# A nanobody against MraZ, side chain by side chain

The starting design is a nanobody that sits across helices and neighbouring loops of the bacterial transcriptional regulator MraZ, using all three CDRs and some framework. The structures and binding effects described here all come from computation, and none is an experimental finding.

Target sequence: MFVGTFEHSLDDKGRVVLPSTFRSYVADRGFLSKLDGCLGLWTPEEFETVASLLRDRVREGQVSSDALRVFAADAAEVRPDSQGRISIPQRLRDFAGFERDLIVNGRLDRIEIWSVDRWNDVATTADQNLADAVVDLGI

Starting nanobody: QLQLVESGGGLVQAGGSMRLSCAASGSIDSDLSGWHRQAPGKQRELVAAIFWAYTYYDDSVKGRFTISRDNTKNTVYLQMNSLKVEDTAVYYCARYIGILSLGKDYWGQGTQVTVSS

Backbone model:
Amino acid sequence: MFVGTFEHSLDDKGRVVLPSTFRSYVADRGFLSKLDGCLGLWTPEEFETVASLLRDRVREGQVSSDALRVFAADAAEVRPDSQGRISIPQRLRDFAGFERDLIVNGRLDRIEIWSVDRWNDVATTADQNLADAVVDLGI
Amino acid sequence: QLQLVESGGGLVQAGGSMRLSCAASGSIDSDLSGWHRQAPGKQRELVAAIFWAYTYYDDSVKGRFTISRDNTKNTVYLQMNSLKVEDTAVYYCARYIGILSLGKDYWGQGTQVTVSS
Repeated sequence: MFVGTFEHSLDDKGRVVLPSTFRSYVADRGFLSKLDGCLGLWTPEEFETVASLLRDRVREGQVSSDALRVFAADAAEVRPDSQGRISIPQRLRDFAGFERDLIVNGRLDRIEIWSVDRWNDVATTADQNLADAVVDLGI
Repeated sequence: QLQLVESGGGLVQAGGSMRLSCAASGSIDSDLSGWHRQAPGKQRELVAAIFWAYTYYDDSVKGRFTISRDNTKNTVYLQMNSLKVEDTAVYYCARYIGILSLGKDYWGQGTQVTVSS
């Protein structure tokens, strides 16, 4: 379970240090994917779960098999180095609009990586969506 | 609880344009949203979907319809251009909260779109 919001930076080689509280969950490897304006970073188990749920949505006619194929093809496997850094491929940095300063944010089932500018635009919406999800779960 | 309100339907002449809106009553963290339609005597079919960075369109509407999302207004849109009589149907918005969180599927009540020749 991933919680918290951390400010971090890309280095000259396109690497970002993961917050220490996140590192053990992706110590062997993780998967980066494109989300809505940001990147998702998943454990192998959670990525497999997402893929399985997407396949179910394709069978139910809620999303196309083409969308599933593109989602999988866009994903990148990353392995943190000894200092807990992951290399973010240039194509994913370009998609997410990354410059130097990043926000690394826990979203319970995944890590999200945002440019600071985009994070500032959506932070209020994310807080409200979390509050709504808590209400829907009956907590 | 979260409710979806569709609007923008009605009567339109063939060749015309119309925009459907699907507003949520509260904030929604929707990973997947879609528009479905059901013509009289036919099965409900997926028309368009938006999933994170990705969109899908049925072949019958590709190039004419555009799905979009405004997260600040908790609203998903379907812009329908070059409308045909065959597009006549009740249009339903579907919003799916969280692929991994097993969130609820939410559906609107439907809005009628009638395209006259």

Numbering is sequential along each chain, with no antibody scheme. In the nanobody's CDR2, Phe51, Trp52 and Tyr54 gather around target Phe71, while CDR3 lies along the helix carrying target Val50, Leu53 and Leu54. Nanobody Asp29, Arg69 and Asp105 form salt bridges with target Arg107, Asp36 and Arg57, respectively. Each mutant is made from, and compared with, the best nanobody so far, the incumbent.

## CDR2 and the hydrophobic patch

Changing tryptophan 52 to arginine ranks worse. The indole lies against target Leu35, Trp42, Val50 and Phe71, and the mutant cannot be placed reliably. A charged side chain is probably a poor match for such nonpolar neighbours.

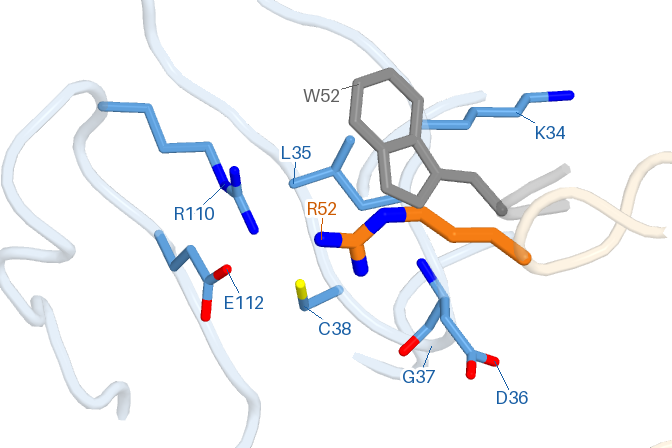
Tryptophan 52 to arginine, overlaid on the incumbent's pose, with the old side chain gray, the new one orange and target residues, including Leu35 and Asp36, blue. Throughout, dashed lines are the polar contacts of just the one model drawn; some don't hold up in repeat predictions, and the text doesn't count them.

With phenylalanine 51 to leucine, the modelled interface improves, and this mutant becomes the incumbent. Leucine keeps the contact with target Leu54 but gives up target Phe71, and a salt bridge appears between nanobody Asp31 and target Arg110. The smaller hydrophobe may let the surrounding loops settle more comfortably.

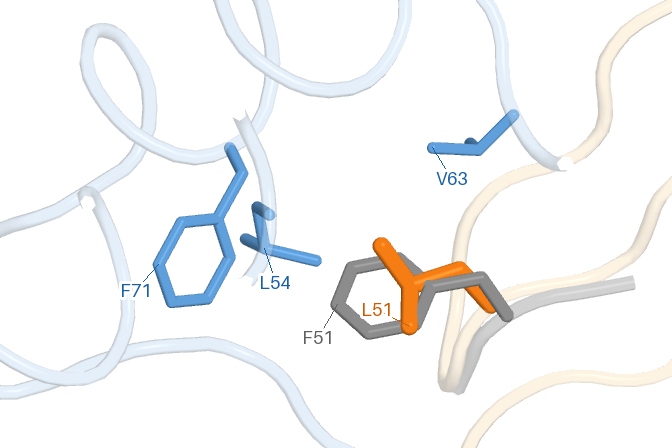
Phenylalanine 51 to leucine, beside target Leu54, Val63 and Phe71.

Combining tryptophan 52 to threonine with alanine 53 to glutamine makes predicted binding far weaker. No dependable pose emerges. Threonine presumably cannot cover the indole's patch, and glutamine may crowd target Lys34 and Phe95, where the alanine rests, but their effects cannot be separated.

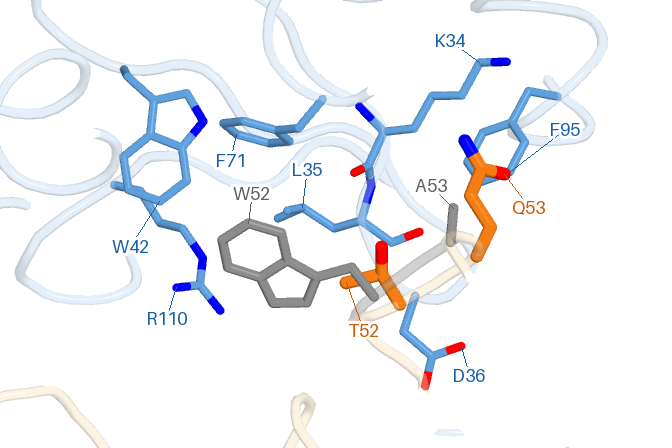
Tryptophan 52 to threonine and alanine 53 to glutamine, overlaid on the incumbent's pose near target Lys34, Trp42, Phe71 and Phe95.

## Along the target's helices

Alanine 53 to valine together with leucine 100 to phenylalanine ranks worse. Valine retains target Phe95 but loses Lys34, and nanobody Arg69 stops packing against target Asp36. The phenylalanine keeps the leucine's partners and adds target Trp42 and Glu46, so broader contact does not guarantee a better design. Either mutation could be responsible.

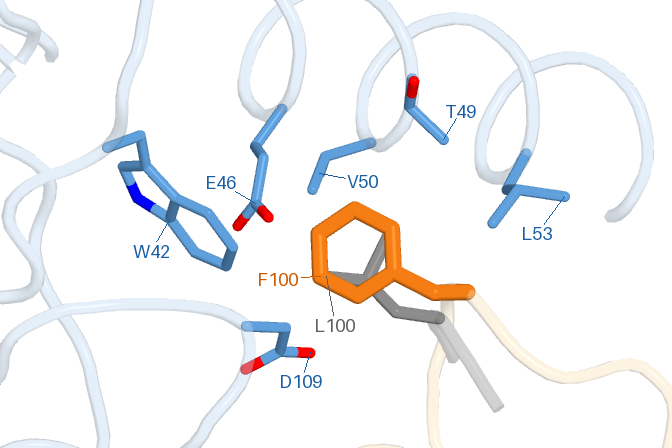
Leucine 100 to phenylalanine, among target Trp42, Glu46, Val50 and Leu53.

For tyrosine 56 to phenylalanine, predicted affinity is far higher, and the mutation joins Leu51 in the incumbent. Tyrosine packs only against target Ser64, whereas phenylalanine also reaches Val63, Asp66, Ala67 and Val70. Without a hydroxyl to desolvate, the ring can probably lie closer to this largely nonpolar surface. Nanobody Ile99 loses contact with target Leu53, apparently an affordable cost.

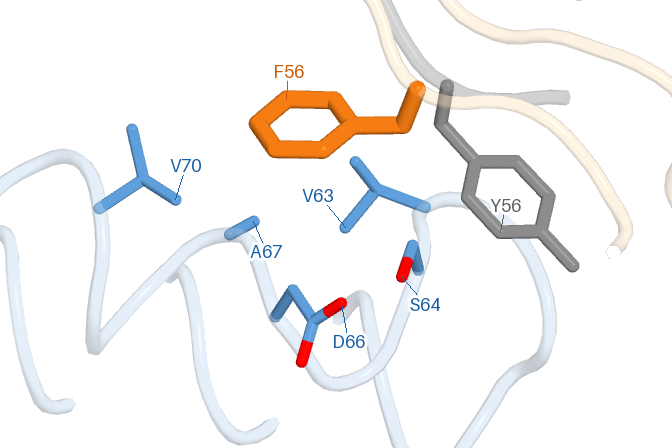
Tyrosine 56 to phenylalanine, with target Val63, Ser64, Asp66, Ala67 and Val70.

## The tip of CDR2

The modelled interface deteriorates sharply with alanine 53 to arginine plus tyrosine 54 to glycine.

Tyr54 normally leans on target Lys34 and Val70 and hydrogen bonds to Asp74. Glycine can do none of this, and arginine adds bulk next door, though with no trustworthy pose the blame cannot be divided.

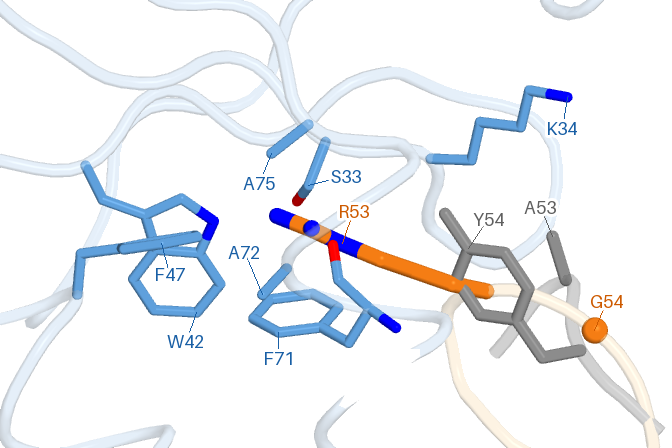
Alanine 53 to arginine and tyrosine 54 to glycine, overlaid on the incumbent's pose near target Lys34, Trp42 and Phe71.

Tryptophan 52 to isoleucine ranks far worse and leaves the nanobody's placement uncertain. Hydrophobicity alone seems insufficient here: spanning target Leu35, Trp42, Val50 and Phe71 probably takes a broad, flat ring.

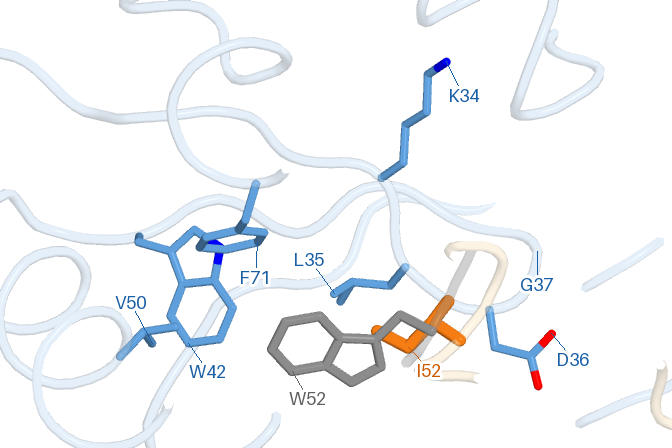
Tryptophan 52 to isoleucine, overlaid on the incumbent's pose among target Leu35, Trp42, Val50 and Phe71.

On its own, alanine 53 to arginine is predicted to be very harmful. The mutant has no convincing pose. Where a methyl group fits against target Lys34 and Phe95, arginine probably lacks room, and it would also bring a positive charge near the lysine.

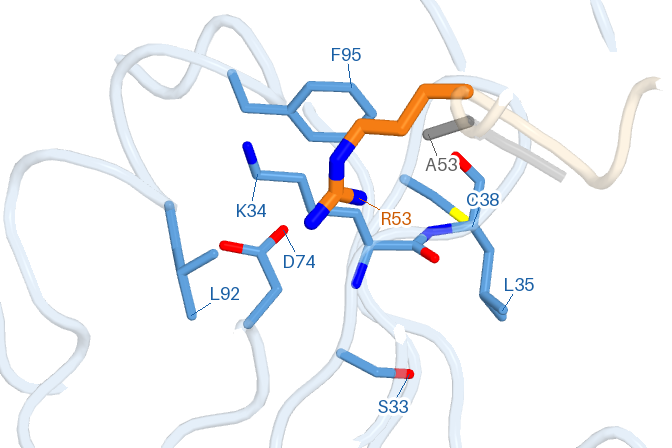
Alanine 53 to arginine, overlaid on the incumbent's pose near target Lys34, Leu92 and Phe95.

## CDR3 and its neighbouring loops

Pairing leucine 32 to threonine with leucine 100 to isoleucine gives far lower predicted affinity. In the incumbent, Leu32 meets target Arg57, Gln62 and Val63, and Leu100 meets target Trp42, Val50 and Leu53. Both replacements branch near the backbone and may fit these surfaces poorly, but the pose is unresolved and neither is tested alone.

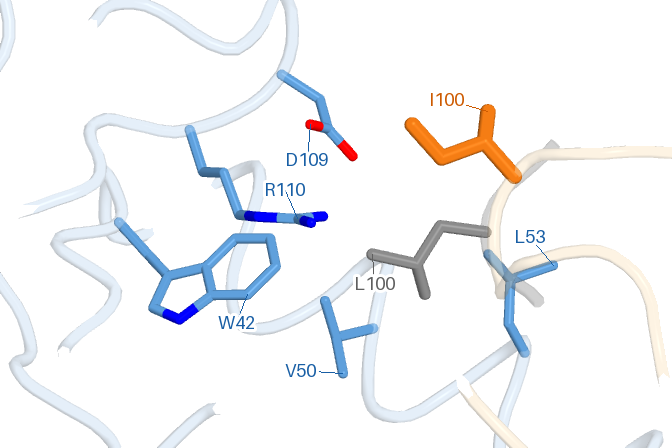
Leucine 100 to isoleucine, beside target Trp42, Val50 and Leu53.

Isoleucine 99 to valine is predicted to be harmless, ranking about level, so the incumbent stays. Packing against target Leu54 gives way to glancing contact with target Val50 and Arg110, which suggests that the extra methyl group contributes little.

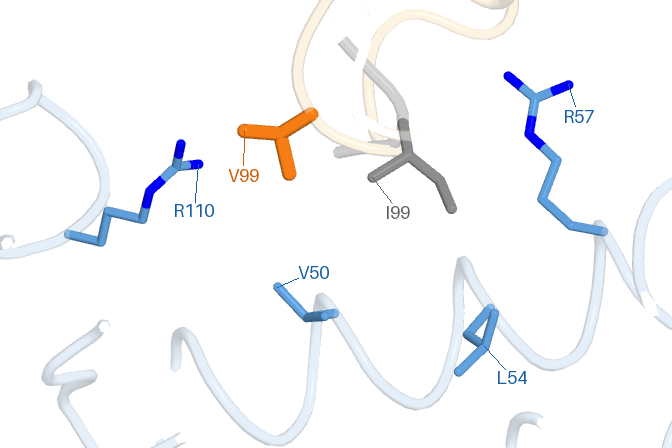
Isoleucine 99 to valine, with target Val50, Leu54 and Arg110.

When tyrosine 54 to valine accompanies serine 101 to proline, the modelled interface deteriorates greatly. Valine holds only target Val70, losing Lys34 and the bond to Asp74, while proline grazes target Leu53 in place of Arg57. The nanobody shifts: its Leu32 leaves target Gln62, its Ala49 and Phe56 leave target Val63, and its Thr72 meets target Thr125. The lost tyrosine is a plausible cause, though proline may also distort CDR3.

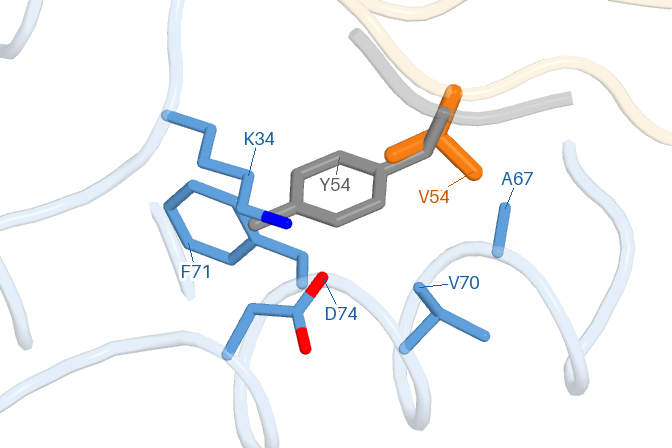
Tyrosine 54 to valine, near target Lys34, Val70 and Asp74.

Serine 101 to glutamine leaves predicted binding essentially unchanged and is not kept. Either side chain merely brushes target Arg57, as expected of a peripheral position.

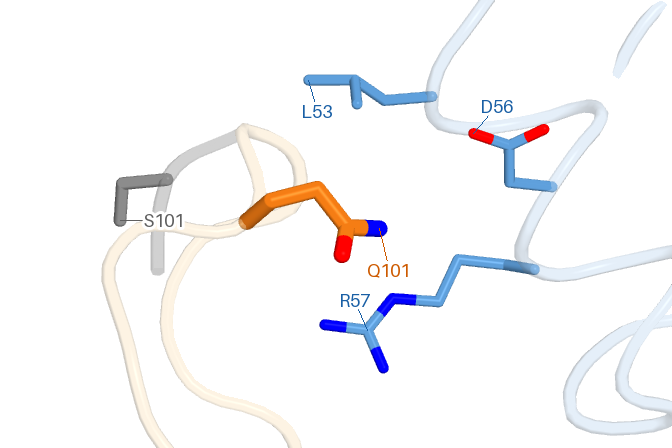
Serine 101 to glutamine, beside target Leu53, Asp56 and Arg57.

## Around target Lys34 and Asp74

Alanine 53 to arginine with phenylalanine 56 to tyrosine ranks far worse. No reliable pose is found. The arginine probably crowds target Lys34 and Phe95, and the hydroxyl returns to the ring facing target Ala67 and Val70. Earlier single mutants disfavor each of these residues.

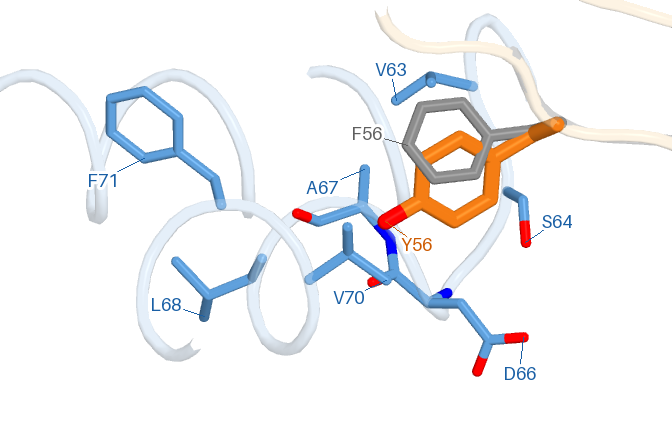
Phenylalanine 56 to tyrosine, overlaid on the incumbent's pose near target Val63, Ser64, Ala67 and Val70.

With tyrosine 54 to leucine and aspartate 105 to alanine, predicted binding is much weaker. The pose is uncertain, but leucine cannot make the hydrogen bond to target Asp74, nor alanine the salt bridge to target Arg57. Either loss could matter.

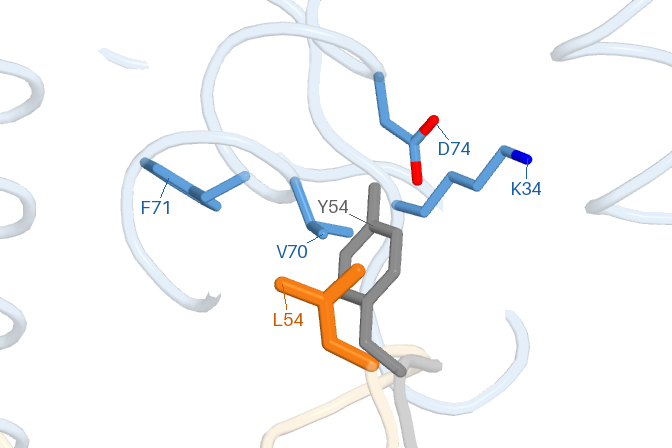
Tyrosine 54 to leucine, with target Lys34, Val70, Phe71 and Asp74.

Alanine 53 to isoleucine lowers predicted affinity steeply. Isoleucine still touches target Lys34 and Phe95, but nanobody Tyr54, Phe56 and Arg69 lose their packing against target Lys34, Val70 and Asp36, respectively. Even uncharged bulk seems to act as a wedge here.

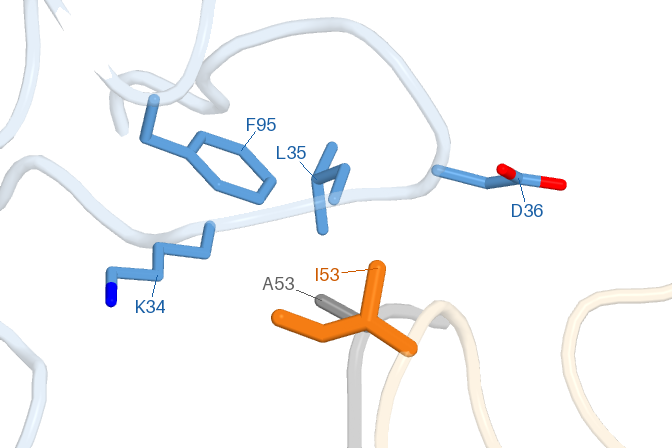
Alanine 53 to isoleucine, against target Lys34, Asp36 and Phe95.

Tyrosine 54 to aspartate is predicted to be severely harmful. The ring's packing and hydrogen bond are replaced by a carboxylate close to target Asp74, which probably repels it. Nanobody Ala53 also loses target Lys34.

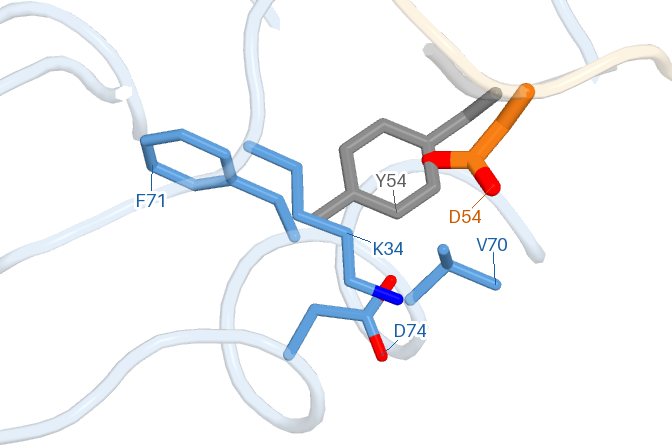
Tyrosine 54 to aspartate, near target Lys34, Val70 and Asp74.

## Core and rim

The mutant carrying serine 27 to asparagine and tryptophan 52 to leucine ranks far worse. It cannot be positioned with confidence. Nanobody Ser27 hydrogen bonds to target Asn129 and Asp132, which asparagine might disturb, but the other mutants at position 52 make the missing indole the likelier cause.

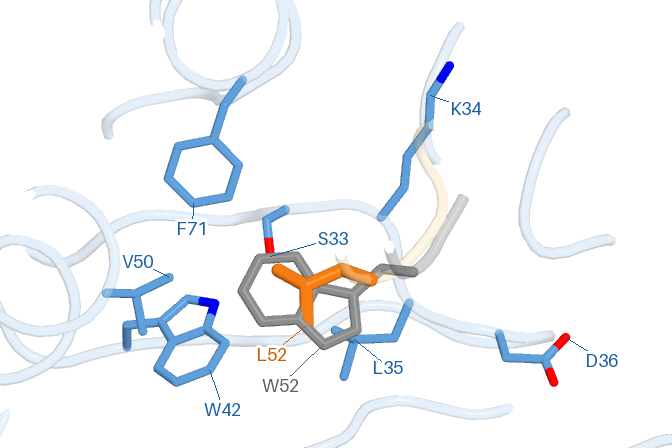
Tryptophan 52 to leucine, among target Leu35, Trp42, Val50 and Phe71.

Tyrosine 96 to threonine with isoleucine 97 to glutamate makes predicted binding stronger, and both enter the incumbent. Position 96 trades target Gln62 for Arg57, and nanobody His36 now meets Gln62, perhaps using space the ring vacates. Neither residue at position 97 contacts the target steadily, and nanobody Asp105 comes near the like charge of target Glu60. The contacts explain the gain only partly, and neither mutation can take sole credit.

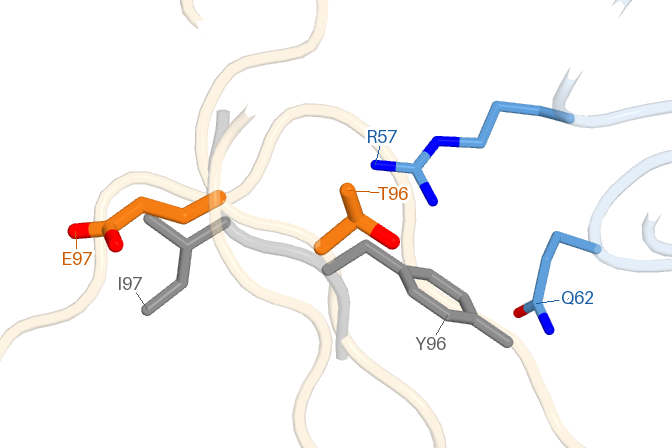
Tyrosine 96 to threonine and isoleucine 97 to glutamate, with target Arg57 and Gln62.

## The whole interface

The best design carries Leu51, Phe56, Thr96 and Glu97. It ranks far better than the start, and its interface is predicted with confidence.

Final nanobody: QLQLVESGGGLVQAGGSMRLSCAASGSIDSDLSGWHRQAPGKQRELVAAILWAYTFYDDSVKGRFTISRDNTKNTVYLQMNSLKVEDTAVYYCARTEGILSLGKDYWGQGTQVTVSS

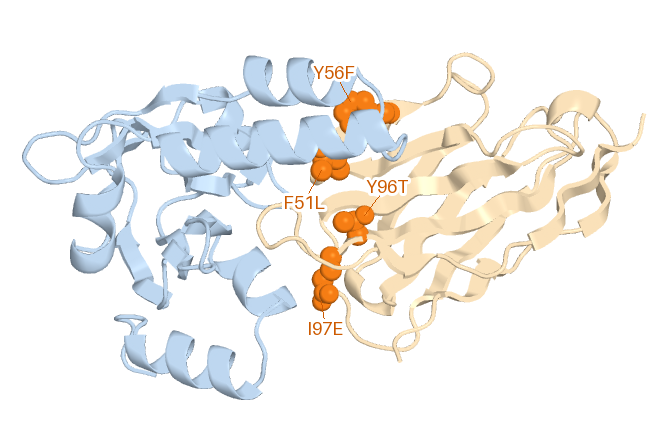
The final complex, with MraZ pale blue, the nanobody pale orange and side chains that differ from the start as orange spheres.

Against MraZ, the predictions favor a binder anchored by CDR2: tryptophan at 52 across the hydrophobic patch, a small alanine at 53 beside target Phe95, tyrosine at 54 bonding to target Asp74, and phenylalanine at 56 against target Val63, Ala67 and Val70. They prefer leucine to phenylalanine at 51, and favor Thr96 and Glu97 as a pair. The binder's Leu32, Leu100 and salt bridges look worth keeping, although no mutant isolates them, while positions 99 and 101 tolerate the modest changes tested singly. The changes to avoid are replacing the indole at 52, adding bulk at 53, removing the ring or placing an acid at 54, and restoring the hydroxyl at 56.